# Designing a Helical Binder against the Small Subunit NirD

## The chemical problem of the site

The target is the nitrite reductase small subunit NirD from Archaea. The site on it mixes two kinds of surface. One part is compact and largely nonpolar, built from C62, P63, L64, C66, W67 and M68. Around it lie acidic residues, E52, E54 and E59, and the histidines H45, H56 and H65. A binder has to fill the nonpolar part while answering the charge beside it. Everything said here about binding, structures and outcomes alike, comes from computation and not from measurement.

Target sequence: MVFIEVCSRYEIDKDSSKFININNKELALFNIDNEFFAVDNTCPHQGGSLSEGEIHQEEVTCPLHCWMFNIKSGQCLNIPSIKVKTYKIKVENEKILVDL

The binder is an 89-residue helical minibinder, and helices 2 and 3 supply its interface.

Starting binder sequence: SRALRNLERVYEKVRRAILEFKRANGGVSSEDAIFALKRVLFKLAKELMDKEVKRQLLKVFSENDTFDELLEGVDRWKEEAERELRRRQ

A model of the two together, with the target as the first chain:
Amino acid sequence: MVFIEVCSRYEIDKDSSKFININNKELALFNIDNEFFAVDNTCPHQGGSLSEGEIHQEEVTCPLHCWMFNIKSGQCLNIPSIKVKTYKIKVENEKILVDL
Amino acid sequence: SRALRNLERVYEKVRRAILEFKRANGGVSSEDAIFALKRVLFKLAKELMDKEVKRQLLKVFSENDTFDELLEGVDRWKEEAERELRRRQ
Repeated sequence: MVFIEVCSRYEIDKDSSKFININNKELALFNIDNEFFAVDNTCPHQGGSLSEGEIHQEEVTCPLHCWMFNIKSGQCLNIPSIKVKTYKIKVENEKILVDL
Repeated sequence: SRALRNLERVYEKVRRAILEFKRANGGVSSEDAIFALKRVLFKLAKELMDKEVKRQLLKVFSENDTFDELLEGVDRWKEEAERELRRRQ
């Protein structure tokens, strides 16, 4: 378990996302109702960028084929057996850290 | 109202894009044709002012994989969205 600082919590507004590329991993970080979540940035369907998706409440819609994912669980709403990988997050001293 | 005019404008653009893609592909809903169309449709949906109305349109796009399914879904969505926006006014 290795938490790595990726950004300040203030770099992600409420109901927004941020793309992070660190240690050759591409992540989409989300601020949902002042809680932070991280998932793989690449949509498992055909590679769309989830950080460029449309956020509604706790869902994100991939810009390529409009597949929808629950940001907290990573579950695809279109095909529930499909998930995007989620990552553990903690906030320390106003910094967001991710367990890659 | 601005929301209703915005809805009508986006609806017309979405419907036109689906029909143009359908014509260009001889009515054949191949995966590649639907893929290219959905990229266009996603960008058009972002022009909607109302967030819930936009979410419902994106849901139509995510659930439908043929030109005819998309047309029917968009038309049904437009009627419901129009009713919802009029009710809030």

In the starting model, binder F42 sits against target G53, E54, T61, C62, P63 and C66. Binder L58, F61 and S62 extend this contact, while K54 and R55 form salt bridges with target E54 and E59. Each design below is compared with the parent sequence, the best found up to that point.

## Design 1: F35N with E47Q

The swaps are F35N and E47Q, both on helix 2. Predicted affinity stands above that of the starting sequence, so both swaps carry forward. Binder F35 rests against target H65, and N35 keeps that contact with a smaller, polar side chain. Position 47 has no steady target contact before or after. A polar residue may suit the surroundings of H65, but the paired swaps leave the credit unassigned.

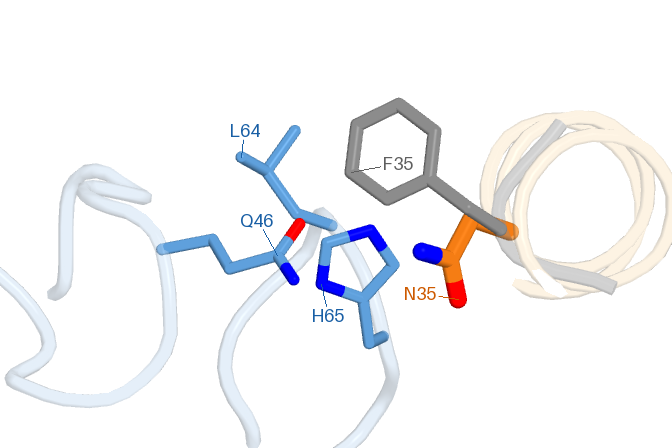
Binder position 35 in F35N, with the old side chain gray, the new one orange and target Q46, L64 and H65 blue. Only one of the repeated predictions is pictured each time, with dashes for its possible hydrogen bonds; the discussion ignores those that don't recur across predictions.

## Design 2: N35L with K51Y

N35L on helix 2 joins K51Y on helix 3. Together they leave a far weaker binder by prediction, and the parent sequence stays. L35 still meets target H65, and Y51 now lies against target H56, which K51 only grazes. The contacts therefore do not explain the large drop, nor do they show which swap causes it.

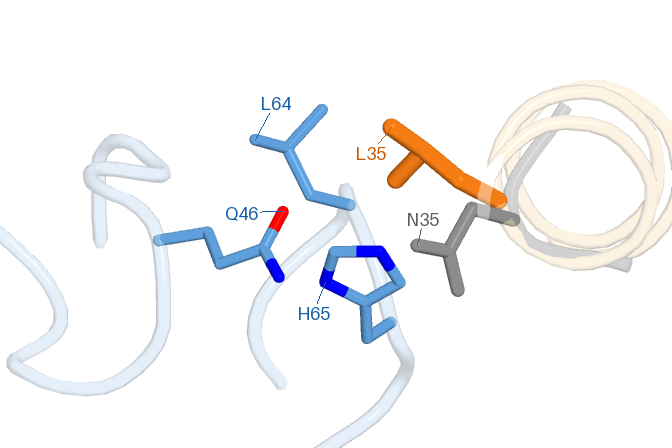
Binder position 35 in N35L, drawn with target Q46, L64 and H65.

## Design 3: R55L

R55L is a single swap on helix 3. Its predicted binding strength is lower than that of the parent sequence, which is kept. R55 lies over target H56 and forms a salt bridge with target E59; L55 retains only the contact with H56. The likely cost is the lost charge pairing, since leucine offers E59 no polar partner.

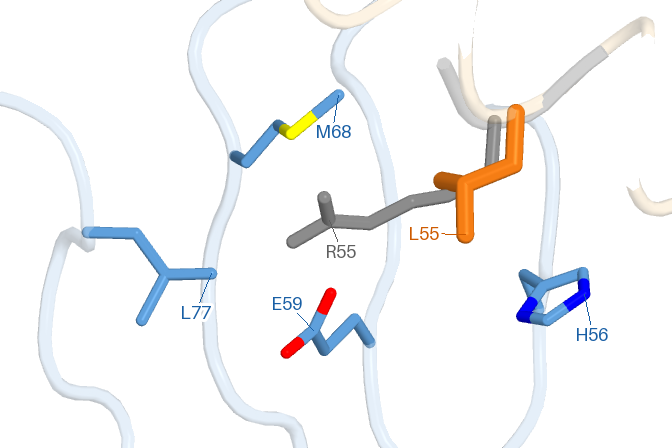
Binder position 55 in R55L, with target H56, E59, M68 and L77.

## Design 4: E84L

Here E84L, on helix 4, keeps predicted binding about steady, and the parent sequence is not replaced. Neither E84 nor L84 has a steady contact with the target. That fits a position outside the interface, where a change from acidic to nonpolar has little direct effect on the target.

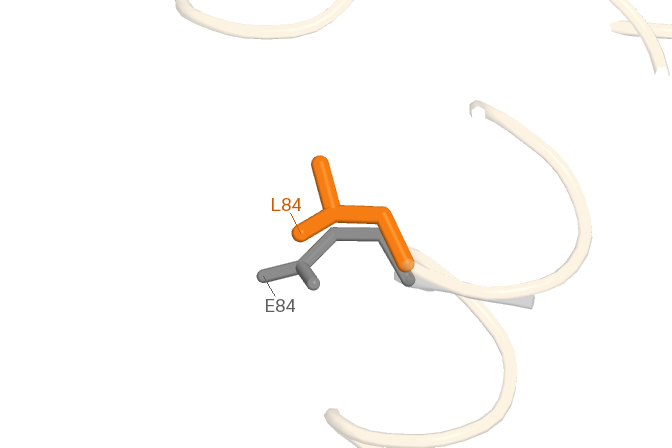
Binder position 84 in E84L, where no target residue is close enough to be drawn.

## Design 5: K54S with L58K

Two neighbors on helix 3 change together, K54S and L58K. Predicted affinity falls far below that of the parent sequence, which remains in place. K54 pairs with target E54, while L58 covers target E54 and T61. The model of the variant is too uncertain for its contacts to be read. Serine removes a positive charge and lysine puts one where a nonpolar side chain sat, so either swap could contribute.

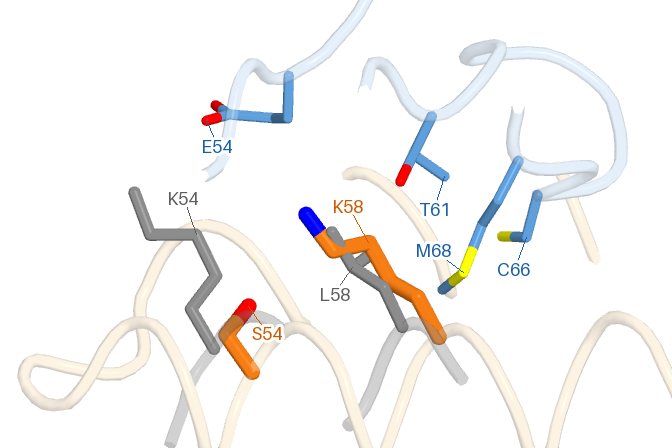
Binder positions 54 and 58 in K54S and L58K, with target E54, T61, C66 and M68.

## Design 6: L58F with F61N

L58F and F61N, both on helix 3, leave a weaker binder by prediction, and neither is kept. F58 holds the contacts with target E54 and T61 and adds C66. N61 still touches C66, but with a smaller, polar side chain. Elsewhere, binder K46 gains contact with target E54, and binder E52 loses its hydrogen bond to target H56. The loss of nonpolar bulk at position 61 may matter, though the pair cannot isolate it.

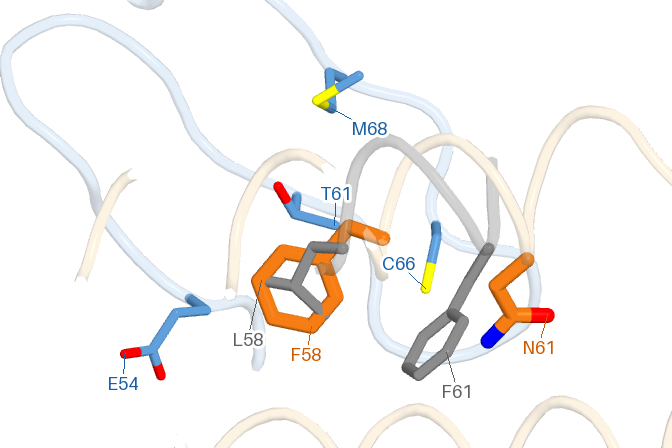
Binder positions 58 and 61 in L58F and F61N, with target E54, T61, C66 and M68.

## Design 7: F42Q with S62Q

F42Q on helix 2 is combined with S62Q on helix 3. The predicted binding strength is far lower than for the parent sequence, which is retained. F42 has the broadest contact in the interface, and S62 touches target C66 and hydrogen-bonds to its backbone and to target N78. No reliable placement emerges for the variant. Polar glutamine probably fills the nonpolar site poorly at 42, but the effect of S62Q remains unseparated.

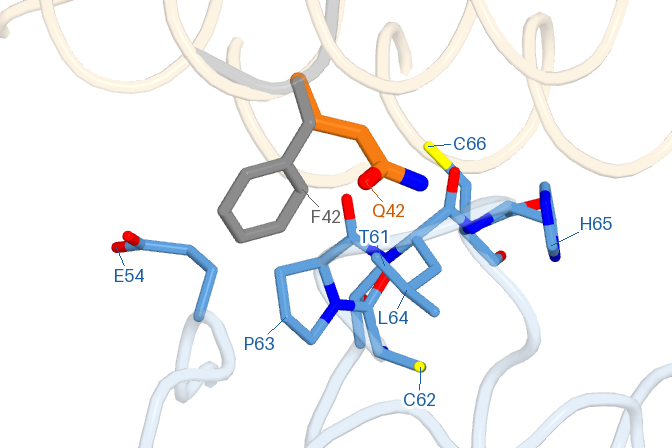
Binder position 42 in F42Q, laid onto the earlier design's pose, with target E54, T61, C62, P63, L64, H65 and C66.

## Design 8: F42H with R55K

Here F42H and R55K together lower predicted binding by a large margin, so the parent sequence stands. Histidine is aromatic but more polar than phenylalanine, which may suit the nonpolar contact less well. Lysine keeps the positive charge facing target E59. With the complex poorly defined in the model, the new contacts are unknown and the loss cannot be divided between the swaps.

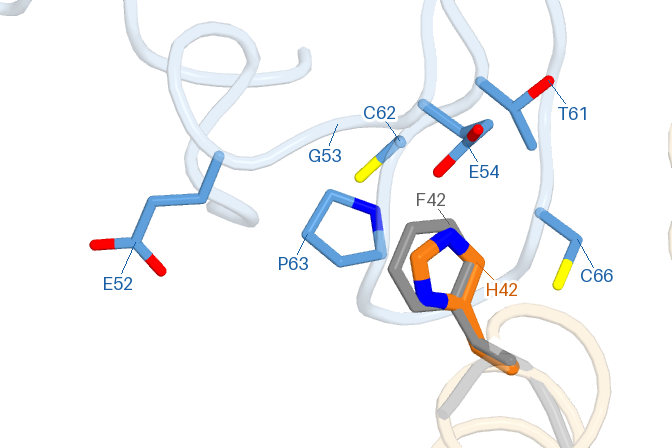
Binder position 42 in F42H, with target E52, G53, E54, T61, C62, P63 and C66.

## Design 9: F42L with K54H

The swaps are F42L and K54H. Predicted affinity is far below that of the parent sequence, and both are dropped. Leucine stays nonpolar but lacks the aromatic ring of F42, while histidine is a less dependable positive partner than lysine for target E54. Either change could hurt. The model gives no trustworthy view of how the variant sits.

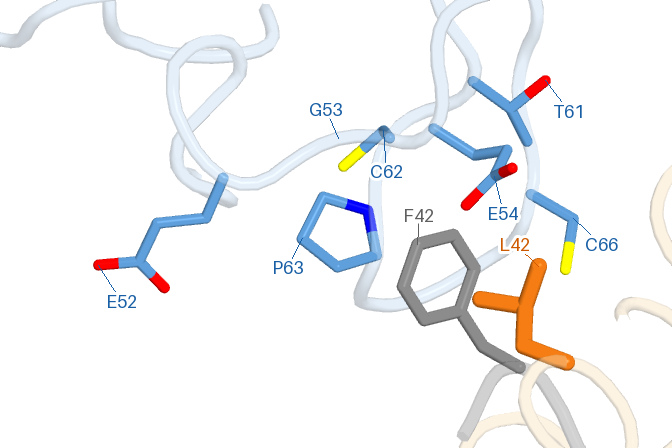
Binder position 42 in F42L, with target E52, G53, E54, T61, C62, P63 and C66.

## Design 10: N35F with K59R

N35F restores the starting residue at 35, and K59R changes helix 3. The pair leaves a much weaker binder by prediction, so N35 and K59 remain. F35 touches target L64 as well as H65, and R59 keeps the contact of K59 with target M68. Nothing in these contacts accounts for so large a loss, and its source within the pair stays open.

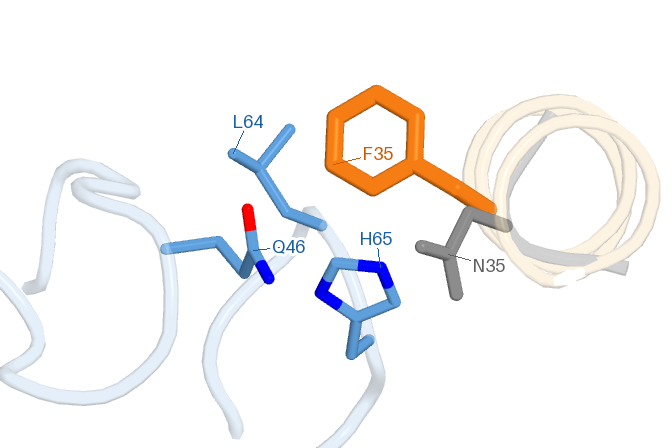
Binder position 35 in N35F, with target Q46, L64 and H65.

## Design 11: K54R with E69A

K54R on helix 3 accompanies E69A on helix 4. Binding strength is predicted to be higher than for the parent sequence, and both swaps carry forward. R54 retains the contact and salt bridge with target E54, as its positive charge allows. Position 69 has no steady target contact in either form. The listed contacts are unchanged in kind, so they do not explain the gain or assign it to one swap.

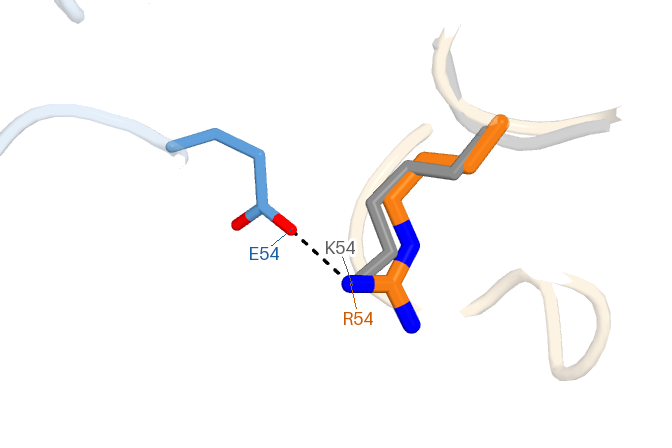
Binder position 54 in K54R, with target E54.

## Design 12: F42D

Here F42D, made alone, lowers predicted binding severely, and F42 is kept. Its aromatic side chain touches target G53, E54, T61, C62, P63 and C66. Aspartate is small and negatively charged, a likely poor match for a nonpolar surface beside acidic E54. The variant's own contacts cannot be read with confidence.

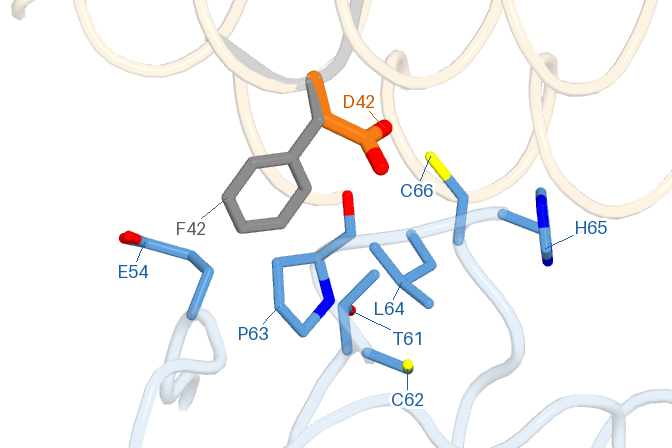
Binder position 42 in F42D, laid onto the earlier design's pose, with target E54, T61, C62, P63, L64, H65 and C66.

## Design 13: R55E with L58F

R55E and L58F both fall on helix 3. Predicted affinity stands far below that of the parent sequence, which is unchanged. In that parent, R55 touches target H56 and M68 and pairs with target E59. Glutamate reverses the charge and probably repels E59. L58F may add to the loss, but without a dependable model its share is unclear.

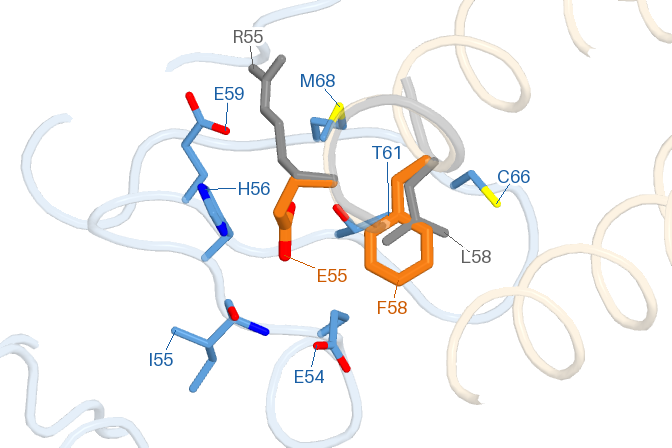
Binder positions 55 and 58 in R55E and L58F, laid onto the earlier design's pose, with target E54, I55, H56, E59, T61, C66 and M68.

## Design 14: K46N with K59E

K46N on helix 2 and K59E on helix 3 leave a far weaker binder by prediction, and the parent sequence persists. K46 has only a marginal contact with target E54, while K59 lies against target M68. The swaps remove one positive charge and reverse another, which may suit this acidic site poorly. The modelled interface is too uncertain to separate them.

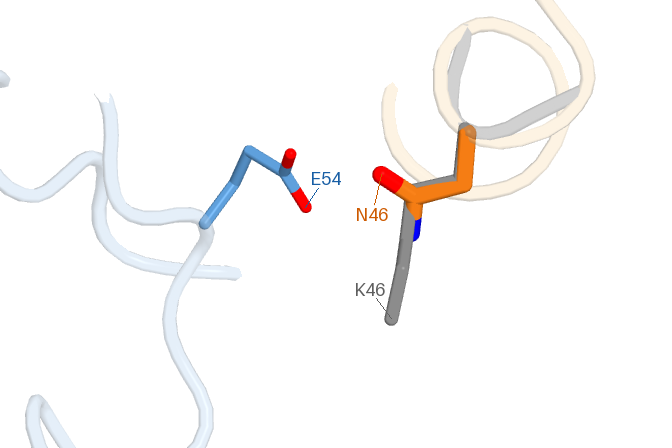
Binder position 46 in K46N, laid onto the earlier design's pose, with target E54.

## Design 15: R55Y

R55Y is a single swap. Its binding strength is predicted to be higher than that of the parent sequence, so Y55 carries forward. The salt bridge to target E59 gives way to a hydrogen bond, and Y55 touches H56, E59 and M68. Tyrosine plausibly suits this mixed patch by joining an aromatic surface to a polar group. Elsewhere, binder R39 gains a backbone hydrogen bond with target L64 and K46 a salt bridge with target E54, while binder E52 loses packing against target H56.

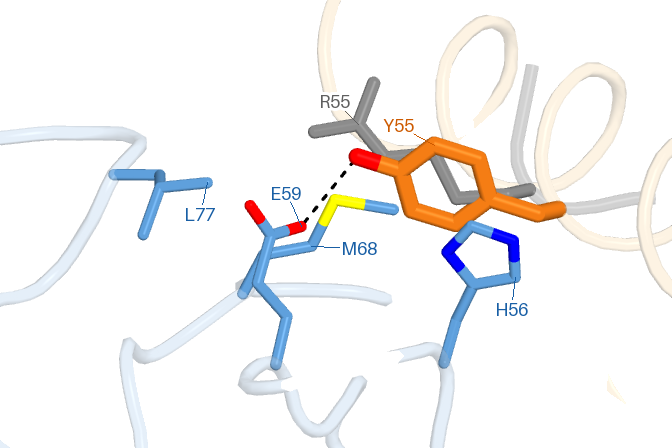
Binder position 55 in R55Y, with target H56, E59, M68 and L77.

## Design 16: Y55D

Here Y55D, again alone, lowers predicted binding by a large margin, and Y55 stays. Aspartate gives up the aromatic surface that meets target H56 and M68, and it sets a negative charge near target E59. Both changes are likely unfavorable, although the variant's placement is too uncertain to show what contacts survive.

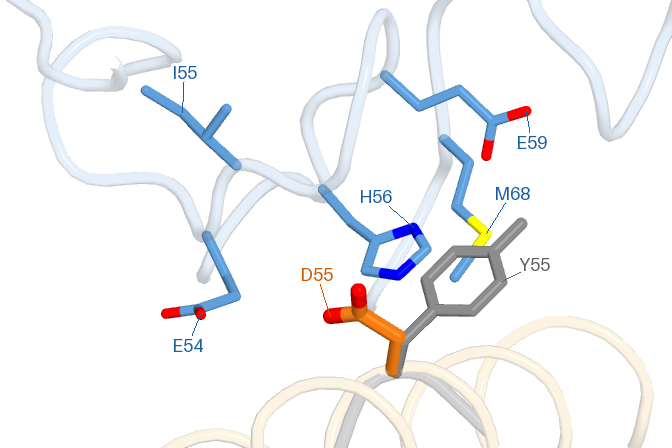
Binder position 55 in Y55D, laid onto the earlier design's pose, with target E54, I55, H56, E59 and M68.

## The best sequence and what the site favors

The best sequence is that of design 15, which carries F35N, E47Q, K54R, R55Y and E69A. It is predicted to bind far better than the starting sequence.

Final binder sequence: SRALRNLERVYEKVRRAILEFKRANGGVSSEDAINALKRVLFKLAKQLMDKEVRYQLLKVFSENDTFDALLEGVDRWKEEAERELRRRQ

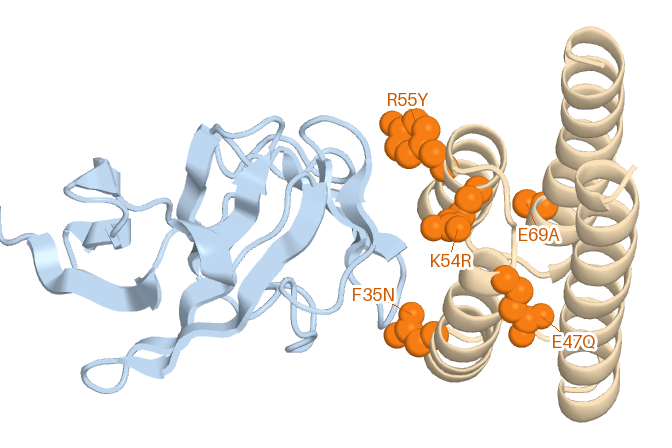
The whole final complex, with the target pale blue, the binder pale orange and the side chains that differ from the start shown as orange spheres.

The predictions favor a large aromatic residue at binder position 42, set against target E54, T61, C62, P63 and C66. F42D alone is strongly unfavorable; Q, H and L also fail there, but always beside a second swap. L58, F61 and S62 complete this contact in the best model, and no tested replacement at these positions is favored, though each was tried only in combination.

At binder position 55, the site favors a side chain that can both cover H56 and M68 and offer E59 a polar partner. Tyrosine does this best, arginine serves less well, leucine loses the polar link, and aspartate is strongly disfavored. At position 54, a positive charge facing target E54 is the safest choice, with arginine present in the better design. K46 can add a second positive partner for E54, and K59 is best left as it is beside M68, given the evidence from paired swaps.

Position 35, next to target H65, appears to favor asparagine over leucine or phenylalanine, but every test there includes another swap. Above all, the predictions advise against acidic side chains facing E54 or E59, and against giving up the aromatic residue at the center of the nonpolar surface.